# Substitutions in a minibinder against a Rhodobium HPt domain

The target was an HPt domain-containing protein from Rhodobium, possibly just one domain of it. HPt domains generally relay phosphoryl groups in signalling.

Target sequence: MQNELRELISRHCLTLTVELEDISLCLARLDAPNARPGPVVAEAIGLSHKIKGSSGSLGFSSISAAASLLEHYLKGINPEAAALSREEQEGIQDHLSCLNRLIHSASPQDSALYNVQI

Starting minibinder, 66 residues: QLNLDEMKREAKGITNKKLREALMMIIDNIQEFEDDFDDDDEDFDDFLDDLGDFLEELFETLFDSA

Predicted starting complex, target first:
């Protein structure tokens, strides 16, 4: 049982790198000349929410909190805007950079659940 | 199908504080997360299946007297 929980935690660390790439590729679509911010931001909100929930469930509270901050920042963006401001673009990149740093430094031992005795 | 409400009630009876708090955290996060996603998110099912299988096995081990 403890080994199975540790396997879930360890696999989650690998899954997080894939999910981070997914958010990064999604948000890179904002660089296209005719990009519509609303649909891209809405997709990134969903991806951020998934990271928040799964990471919180597996005991990665710092990653969950960073994903929550990104999600909330994205939710503050006007979905009807024709374009994002430079400030909004920089804010997205700052939040994404924080999440990226946490995910790439994560190890299974960082989870609050890794050493719980069953 | 997970019965999260029943698992949460059973987890409250666990005397090991760290284990009880860990399980309550997992169950609470799943309930909140599940409520926020309807069945539209195909990728969420894989996560729930794996975590759900773990919870079912753990609760069977902890509370199954057969």
């Amino acid at each position: 049982m403890q080994n199975e929980l540790r396997e879930l935690i360890s696999r989650h660390c690998l899954t997080l790198t894939v999910e981070l790439e997914d958010i990064s590729l999604c948000l890179a679509r904002l660089d296209a000349p005719n990009a519509r911010p609303g649909p891209v931001v809405a997709e990134a909100i969903g991806l951020s929410h998934k990271i928040k929930g799964s990471s919180g469930s597996l005991g990665f509270s710092s990653i969950s909190a960073a994903a929550s901050l990104l999600e909330h920042y994205l939710k503050g963006i006007n979905p009807e805007a024709a374009a994002l401001s430079r400030e909004e673009q920089e804010g997205i990149q700052d939040h994404l950079s924080c999440l990226n740093r946490l995910i790439h430094s994560a190890s299974p031992q960082d989870s609050a659940l890794y050493n719980v005795q069953i | 199908q997970l019965n999260l409400d029943e698992m949460k009630r059973e987890a409250k009876g666990i005397t090991n504080k760290k284990l009880r708090e860990a399980l309550m955290m997992i169950i609470d996060n799943i309930q909140e997360f599940e409520d926020d996603f309807d069945d539209d998110d195909e990728d969420f099912d894989d996560f729930l299946d794996d975590l759900g299988d773990f919870l079912e096995e753990l609760f069977e081990t902890l509370f199954d007297s057969a």

The site was mostly helical, spanning target residues M1 to R11, H49 to L58 and the C-terminal loop from L113 to I118. The binder met it with helices 2 and 3 and the loop between them. All structures and binding outcomes here were computed, not measured. Each candidate was built on, and compared with, the best design so far, called the working design. Substitutions always refer to the binder.

## 1. I26M + F33L

In helix 2, I26 rested on target L113, and F33 on target H49 and G53. Predicted affinity rose, and this became the working design. M26 lay against target S57, L33 kept both contacts, and binder E32 and D39 gained salt bridges to target K52 and K50. Leucine may have suited the surface around glycine better than a ring did, though neither substitution was tested alone.

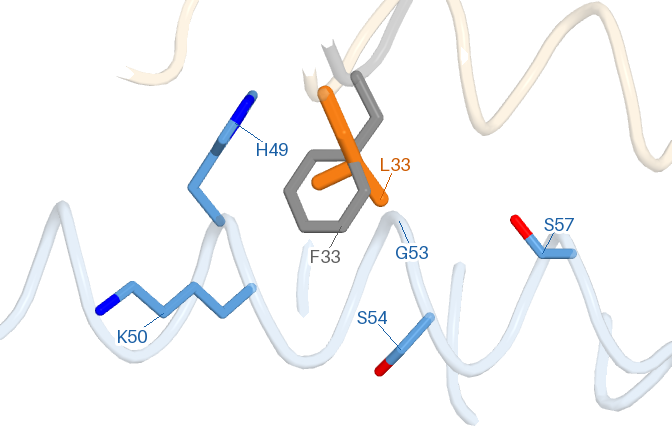
F33L near target H49, G53 and S54, with the old side chain gray, the new one orange and target residues blue. Each close-up shows one of several predicted models, with close polar atoms joined by dashes; the discussion ignores those that don't recur across predictions.

## 2. M26Q + E32D

M26 contacted target S57, while E32, also in helix 2, touched target H49 and paired with K52. The candidate was far less likely to bind, by the model, and had no reliable placement. Glutamine may have been too polar, or aspartate too short to reach the lysine.

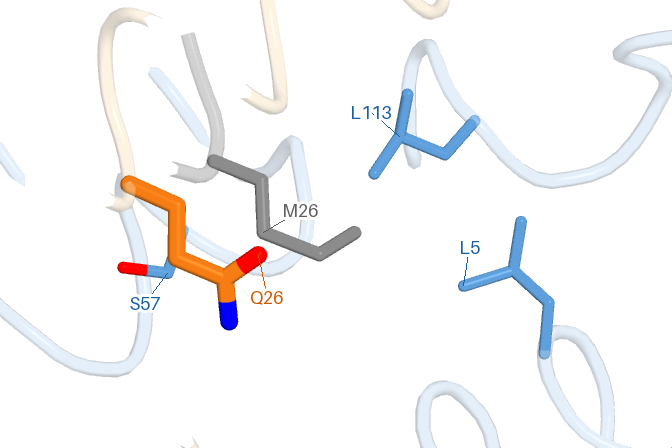
M26Q with target L5, S57 and L113.

## 3. F44Y + F54Y

In helix 3, F44 leaned on target K50, and F54 sat among target M1, E4, L5, L8 and I118. Predicted affinity fell sharply, and the binding arrangement became uncertain. Each ring gained only a hydroxyl, which could have been costly to bury in the mostly nonpolar patch around position 54.

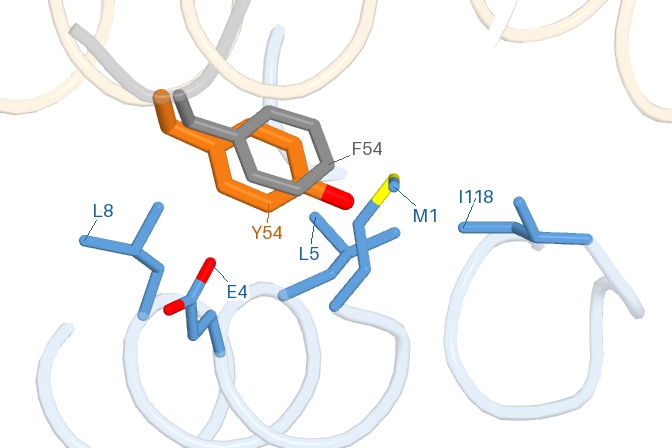
F54Y among target M1, E4, L5, L8 and I118.

## 4. D36H + F54I

D36, in helix 2, lay against target H49, and F54 filled the patch around target L5. The pair was predicted to impair binding. H36 still met H49, but I54 lost M1 and I118, while binder F47, D50 and L51 gained contact with target L8. Isoleucine was probably too small to span the patch.

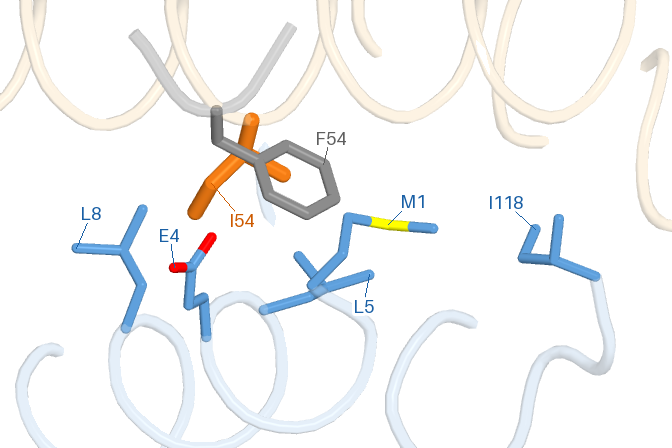
F54I with target M1, E4, L5, L8 and I118.

## 5. L33N + D36H

L33 covered target H49 and G53, and D36 also touched H49. Predicted affinity decreased. Neither new residue held a lasting contact, and binder N29 left target G56 and S57. Binder E32 traded its salt bridge with target K52 for a hydrogen bond to H49. Losing a nonpolar side chain at 33 may have unseated helix 2, although D36H could also have contributed.

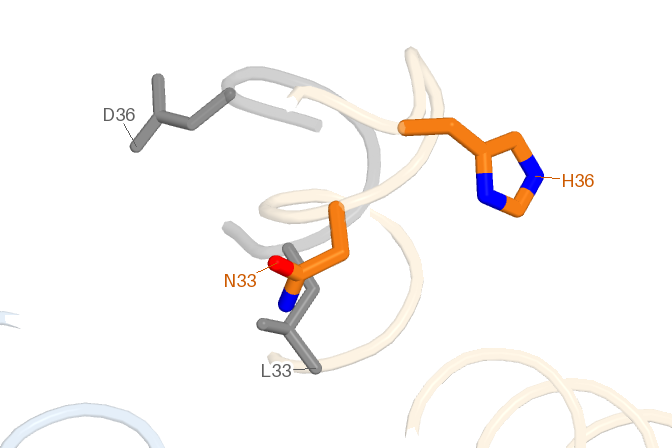
L33N + D36H, with the old binder laid onto the new pose and no target residue close enough to draw.

## 6. L19M + I30V + F44K + L51E

L19 in helix 2 contacted target V116, and F44 contacted K50. I30 only brushed target S57, as L51 in helix 3 did L8, S57 and L58. Predicted affinity dropped steeply, with no dependable complex. Plausible causes were a lysine facing target K50 and a glutamate beside the target's leucines.

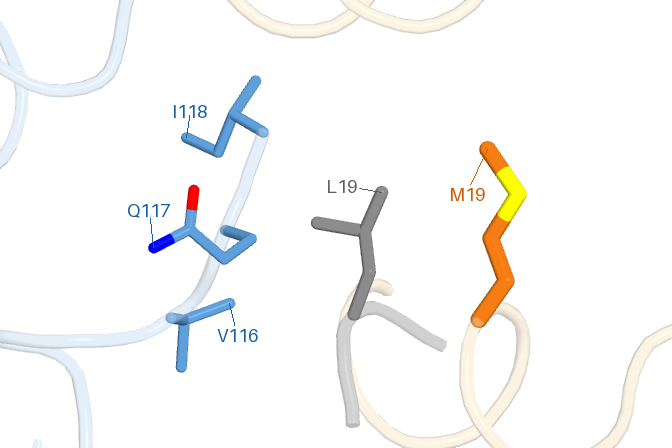
L19M near target V116, Q117 and I118, with the variant laid onto the earlier design's pose.

## 7. L33M + D39L

L33 touched target H49 and G53, and loop residue D39 formed a salt bridge with target K50. Predicted affinity was essentially unchanged, so the working design stayed. M33 contacted target G53 and S54, while L39 made no consistent contact. Methionine seemed tolerated and this bridge dispensable, unless opposing effects cancelled.

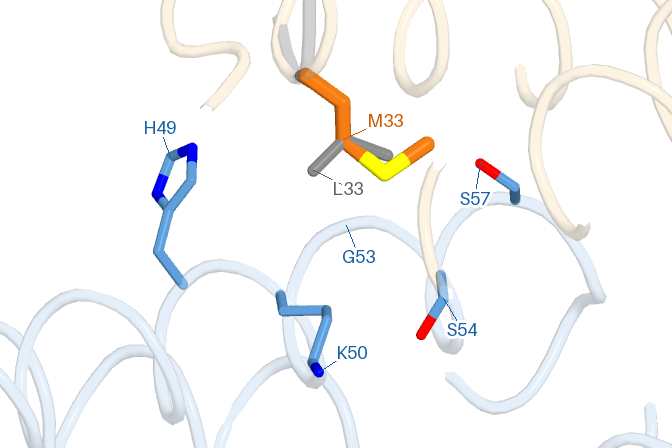
L33M with target H49, G53 and S54.

## 8. K18M + N29Q + D36Q + D50G

K18 in helix 2 had no regular partner, N29 lay on target G56 and S57, D36 touched H49, and D50 in helix 3 paired with R11. The set was predicted to impair binding severely. Q36 hydrogen-bonded to target H49, but M18, Q29 and G50 made only glancing contacts. The salt bridges from binder 32, 39 and 50 disappeared. Glutamine may have been too long at 29, and glycine may have loosened helix 3.

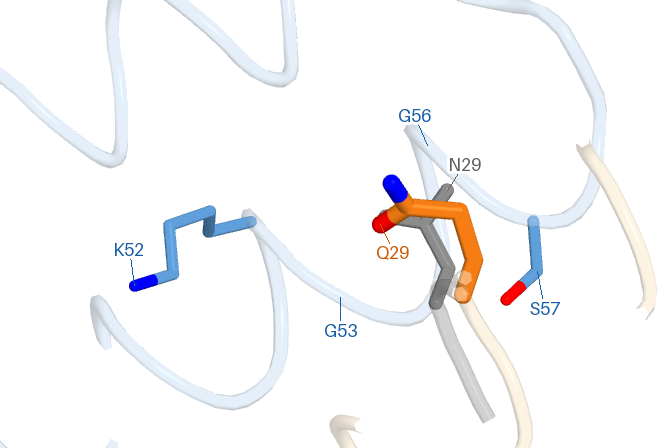
N29Q near target G53, G56 and S57.

## 9. N16S + L19I + L51F + E57Q

Loop residue N16 grazed target Q117, L19 touched V116, and L51 lightly met L8, S57 and L58. E57 in helix 3 rested on target M1, near the like-charged E4. By the model, this candidate was much less likely to bind, and its position was unresolved. A rigid ring at 51 may have crowded the interface, outweighing any relief of charge repulsion.

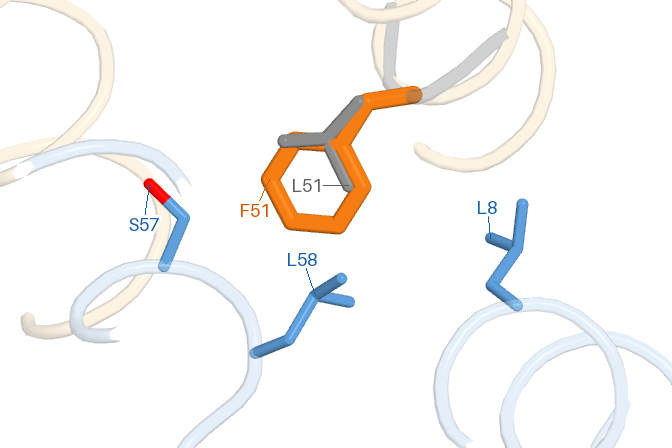
L51F with target L8, S57 and L58.

## 10. K18R + M25S + D41L + L51Y

K18 lacked a stable contact, M25 in helix 2 skimmed target G56, G59 and L113, and L51 skimmed L8, S57 and L58. Loop residue D41 paired with target K50. Predicted affinity decreased greatly, and no trustworthy pose emerged. Another ring at 51, or the removal of D41's charge, could have been responsible.

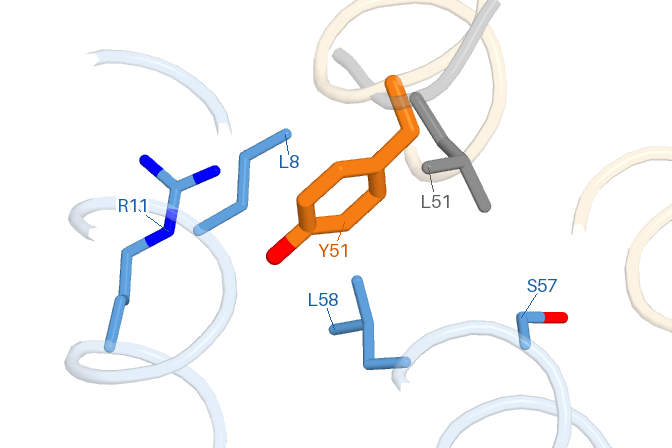
L51Y near target L8, S57 and L58, with the variant laid onto the earlier design's pose.

## 11. F37V + F47Y

Loop residue F37 leaned on target K50, and F47 in helix 3 on target S54 and L58. Predicted affinity fell. Both positions kept their partners, and Y47 added a hydrogen bond to the backbone of S54, while binder D39 lost its close packing with K50. These contacts did not clearly explain the decline.

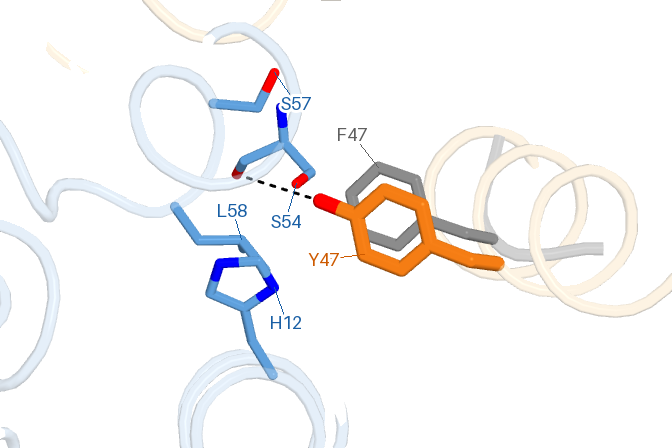
F47Y with target H12, S54, S57 and L58.

## 12. A22V + L33I

A22 in helix 2 just reached target L113, and L33 lay on H49 and G53. The candidate was less likely to bind, by the model. V22 engaged target L113, but I33 kept only G53. Binder M26 moved from target S57 to L113, and L19 lost V116. Two side chains branching close to the backbone may have shifted helix 2.

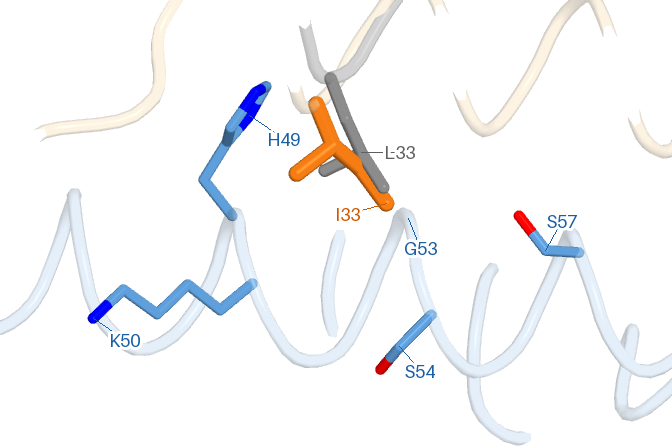
L33I with target H49, G53 and S54.

## 13. L2R + I30L + E34V + L51M

L2, near the N-terminus, and E34, in helix 2, had no lasting target partners. I30 and L51 both grazed target S57, with L51 also brushing L8 and L58. The set was predicted to improve binding and became the working design. L30 now sat firmly against target S57 and M51 against L58, while R2 and V34 remained unengaged. Closer nonpolar packing probably outweighed the contacts lost from binder L19 and D39, though no substitution was isolated.

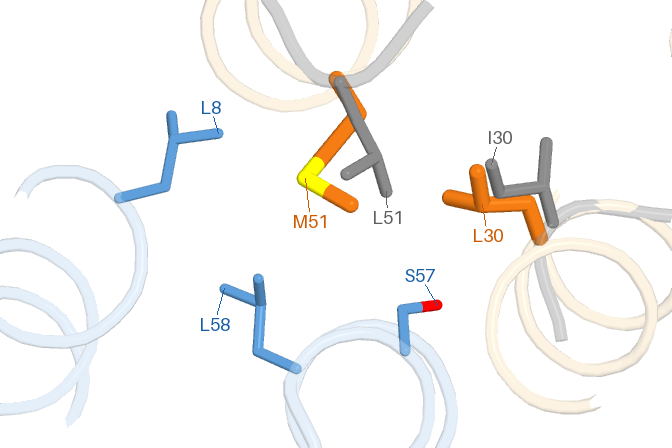
L51M and I30L with target L8, S57 and L58.

## 14. L19H + A22W + M51Y + F54V

L19 lightly touched target V116 to I118, A22 met V116, M51 met L58, and F54 filled its patch. Predicted affinity fell a long way. H19 reached target I118, W22 covered L113 and V116, and Y51 hydrogen-bonded to the S57 backbone. However, V54 kept only target E4 and L5, and binder N29, L30 and E32 each lost a contact. The added bulk may have displaced helix 2 while valine underfilled the patch.

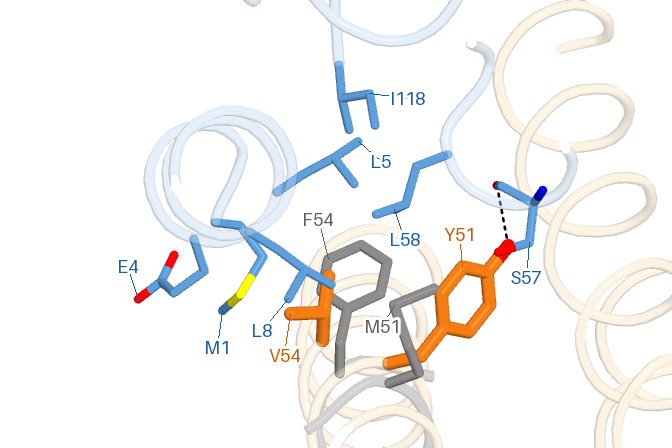
F54V and M51Y with target M1, L5, L8, S57, L58 and I118.

## 15. M25Y + N29Q + D41E + F54L

M25 touched target L113, N29 lay on G56 and S57, D41 paired with K50, and F54 reached from M1 to I118. The model made binding far less likely and could not place the binder with confidence. Lengthening residue 29 and shrinking residue 54 were again suspects.

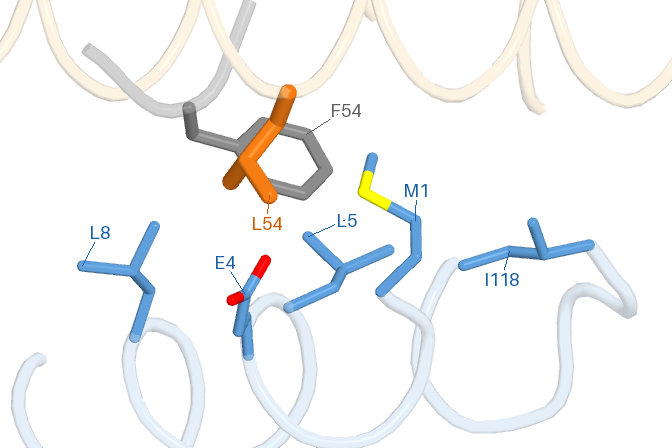
F54L with target M1, E4, L5, L8 and I118.

## 16. N29T + D50F

N29 rested against target G56 and S57, and D50 bridged to R11. Predicted affinity decreased sharply, leaving no credible pose. Phenylalanine could not supply the charge pairing, and threonine may have lacked asparagine's fit to this flat surface.

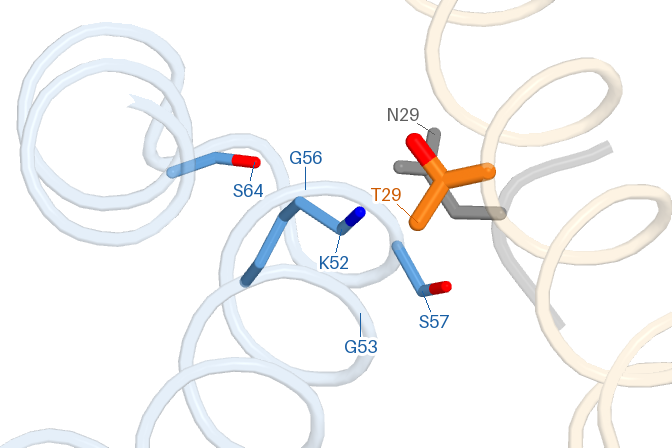
N29T near target G53, G56 and S57.

## 17. F44V + T61K

F44 leaned on target K50, while T61, late in helix 3, made no persistent contact. Predicted affinity increased, and this became the working design. V44 retained target K50, K61 reached M1, and binder F47 gained S57, although F37 lost K50. A smaller nonpolar residue may have let helix 3 settle closer, or the lysine's long chain may have extended the interface.

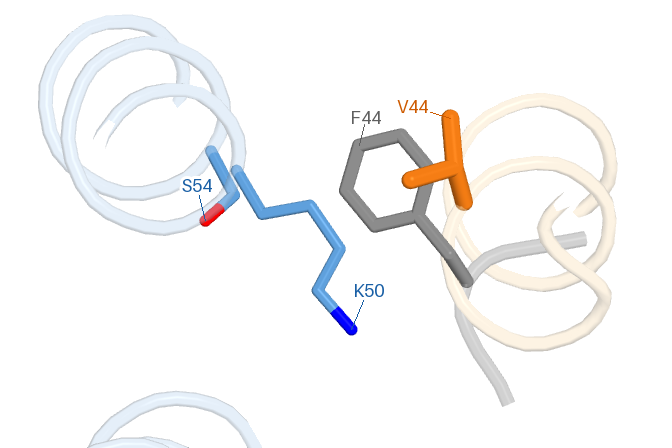
F44V with target K50 and S54.

## 18. K18M + M26A + D43Q + F47R

K18 had no steady partner, and M26 touched target S57. In helix 3, D43 paired with target K50, and F47 covered S54, S57 and L58. The set was predicted to impair binding heavily. M18 and Q43 made no lasting contact, and A26 kept S57. R47 hydrogen-bonded to target H12 and paired with target E19, but sat near the like-charged K50. Binder A22, M25 and L30 lost contacts. The new polar links apparently could not replace the ring's packing and D43's bridge.

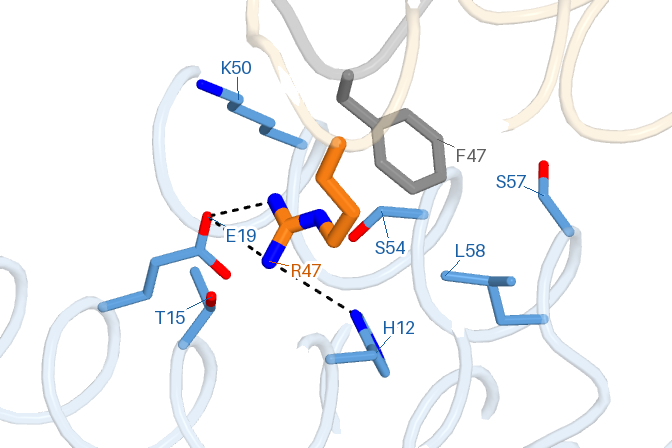
F47R with target H12, E19, K50 and L58.

## The final design

Candidate 17 was the best overall, carrying L2R + I26M + I30L + F33L + E34V + F44V + L51M + T61K. Its predicted affinity was far above the starting design's, and its interface was modelled with confidence.

Final sequence: QRNLDEMKREAKGITNKKLREALMMMIDNLQELVDDFDDDDEDVDDFLDDMGDFLEELFEKLFDSA

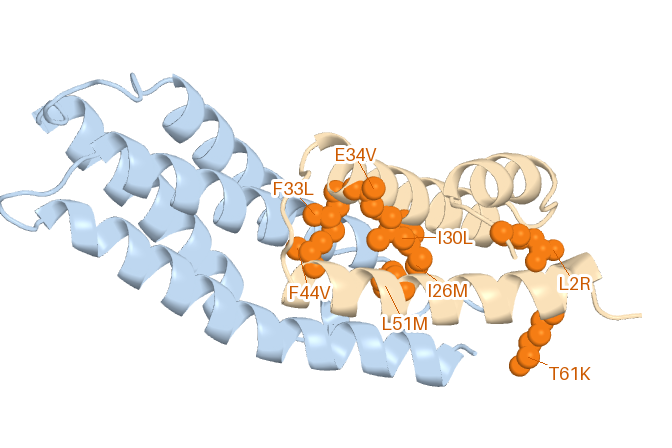
The final complex, with the target pale blue, the binder pale orange and side chains that differ from the start as orange spheres.

## What the predictions favor

Every candidate combined substitutions, so these preferences were inferred. On helix 3, the predictions favored F54 in the target's M1, L5, L8 and I118 patch, and F47 over target S54, S57 and L58. Flexible, nonpolar M51 suited target L58, V44 suited K50, and binder L58 and K61 covered M1.

On helix 2, the target's glycine and serine surface was best matched by binder M26, N29, L30 and leucine or methionine at 33. Binder A22 and M25 met the target's C-terminal loop. Acidic side chains at 41 and 43 paired with target K50, and one at 50 with R11.

The predictions argued against replacing F47, F54 or N29, removing D50's charge, or placing a ring or an acid at 51. Tyrosine or lysine at 44, histidine at 36, and asparagine or isoleucine at 33 also appeared only in candidates with lower predicted affinity. New hydrogen bonds did not rescue candidates that lost close packing.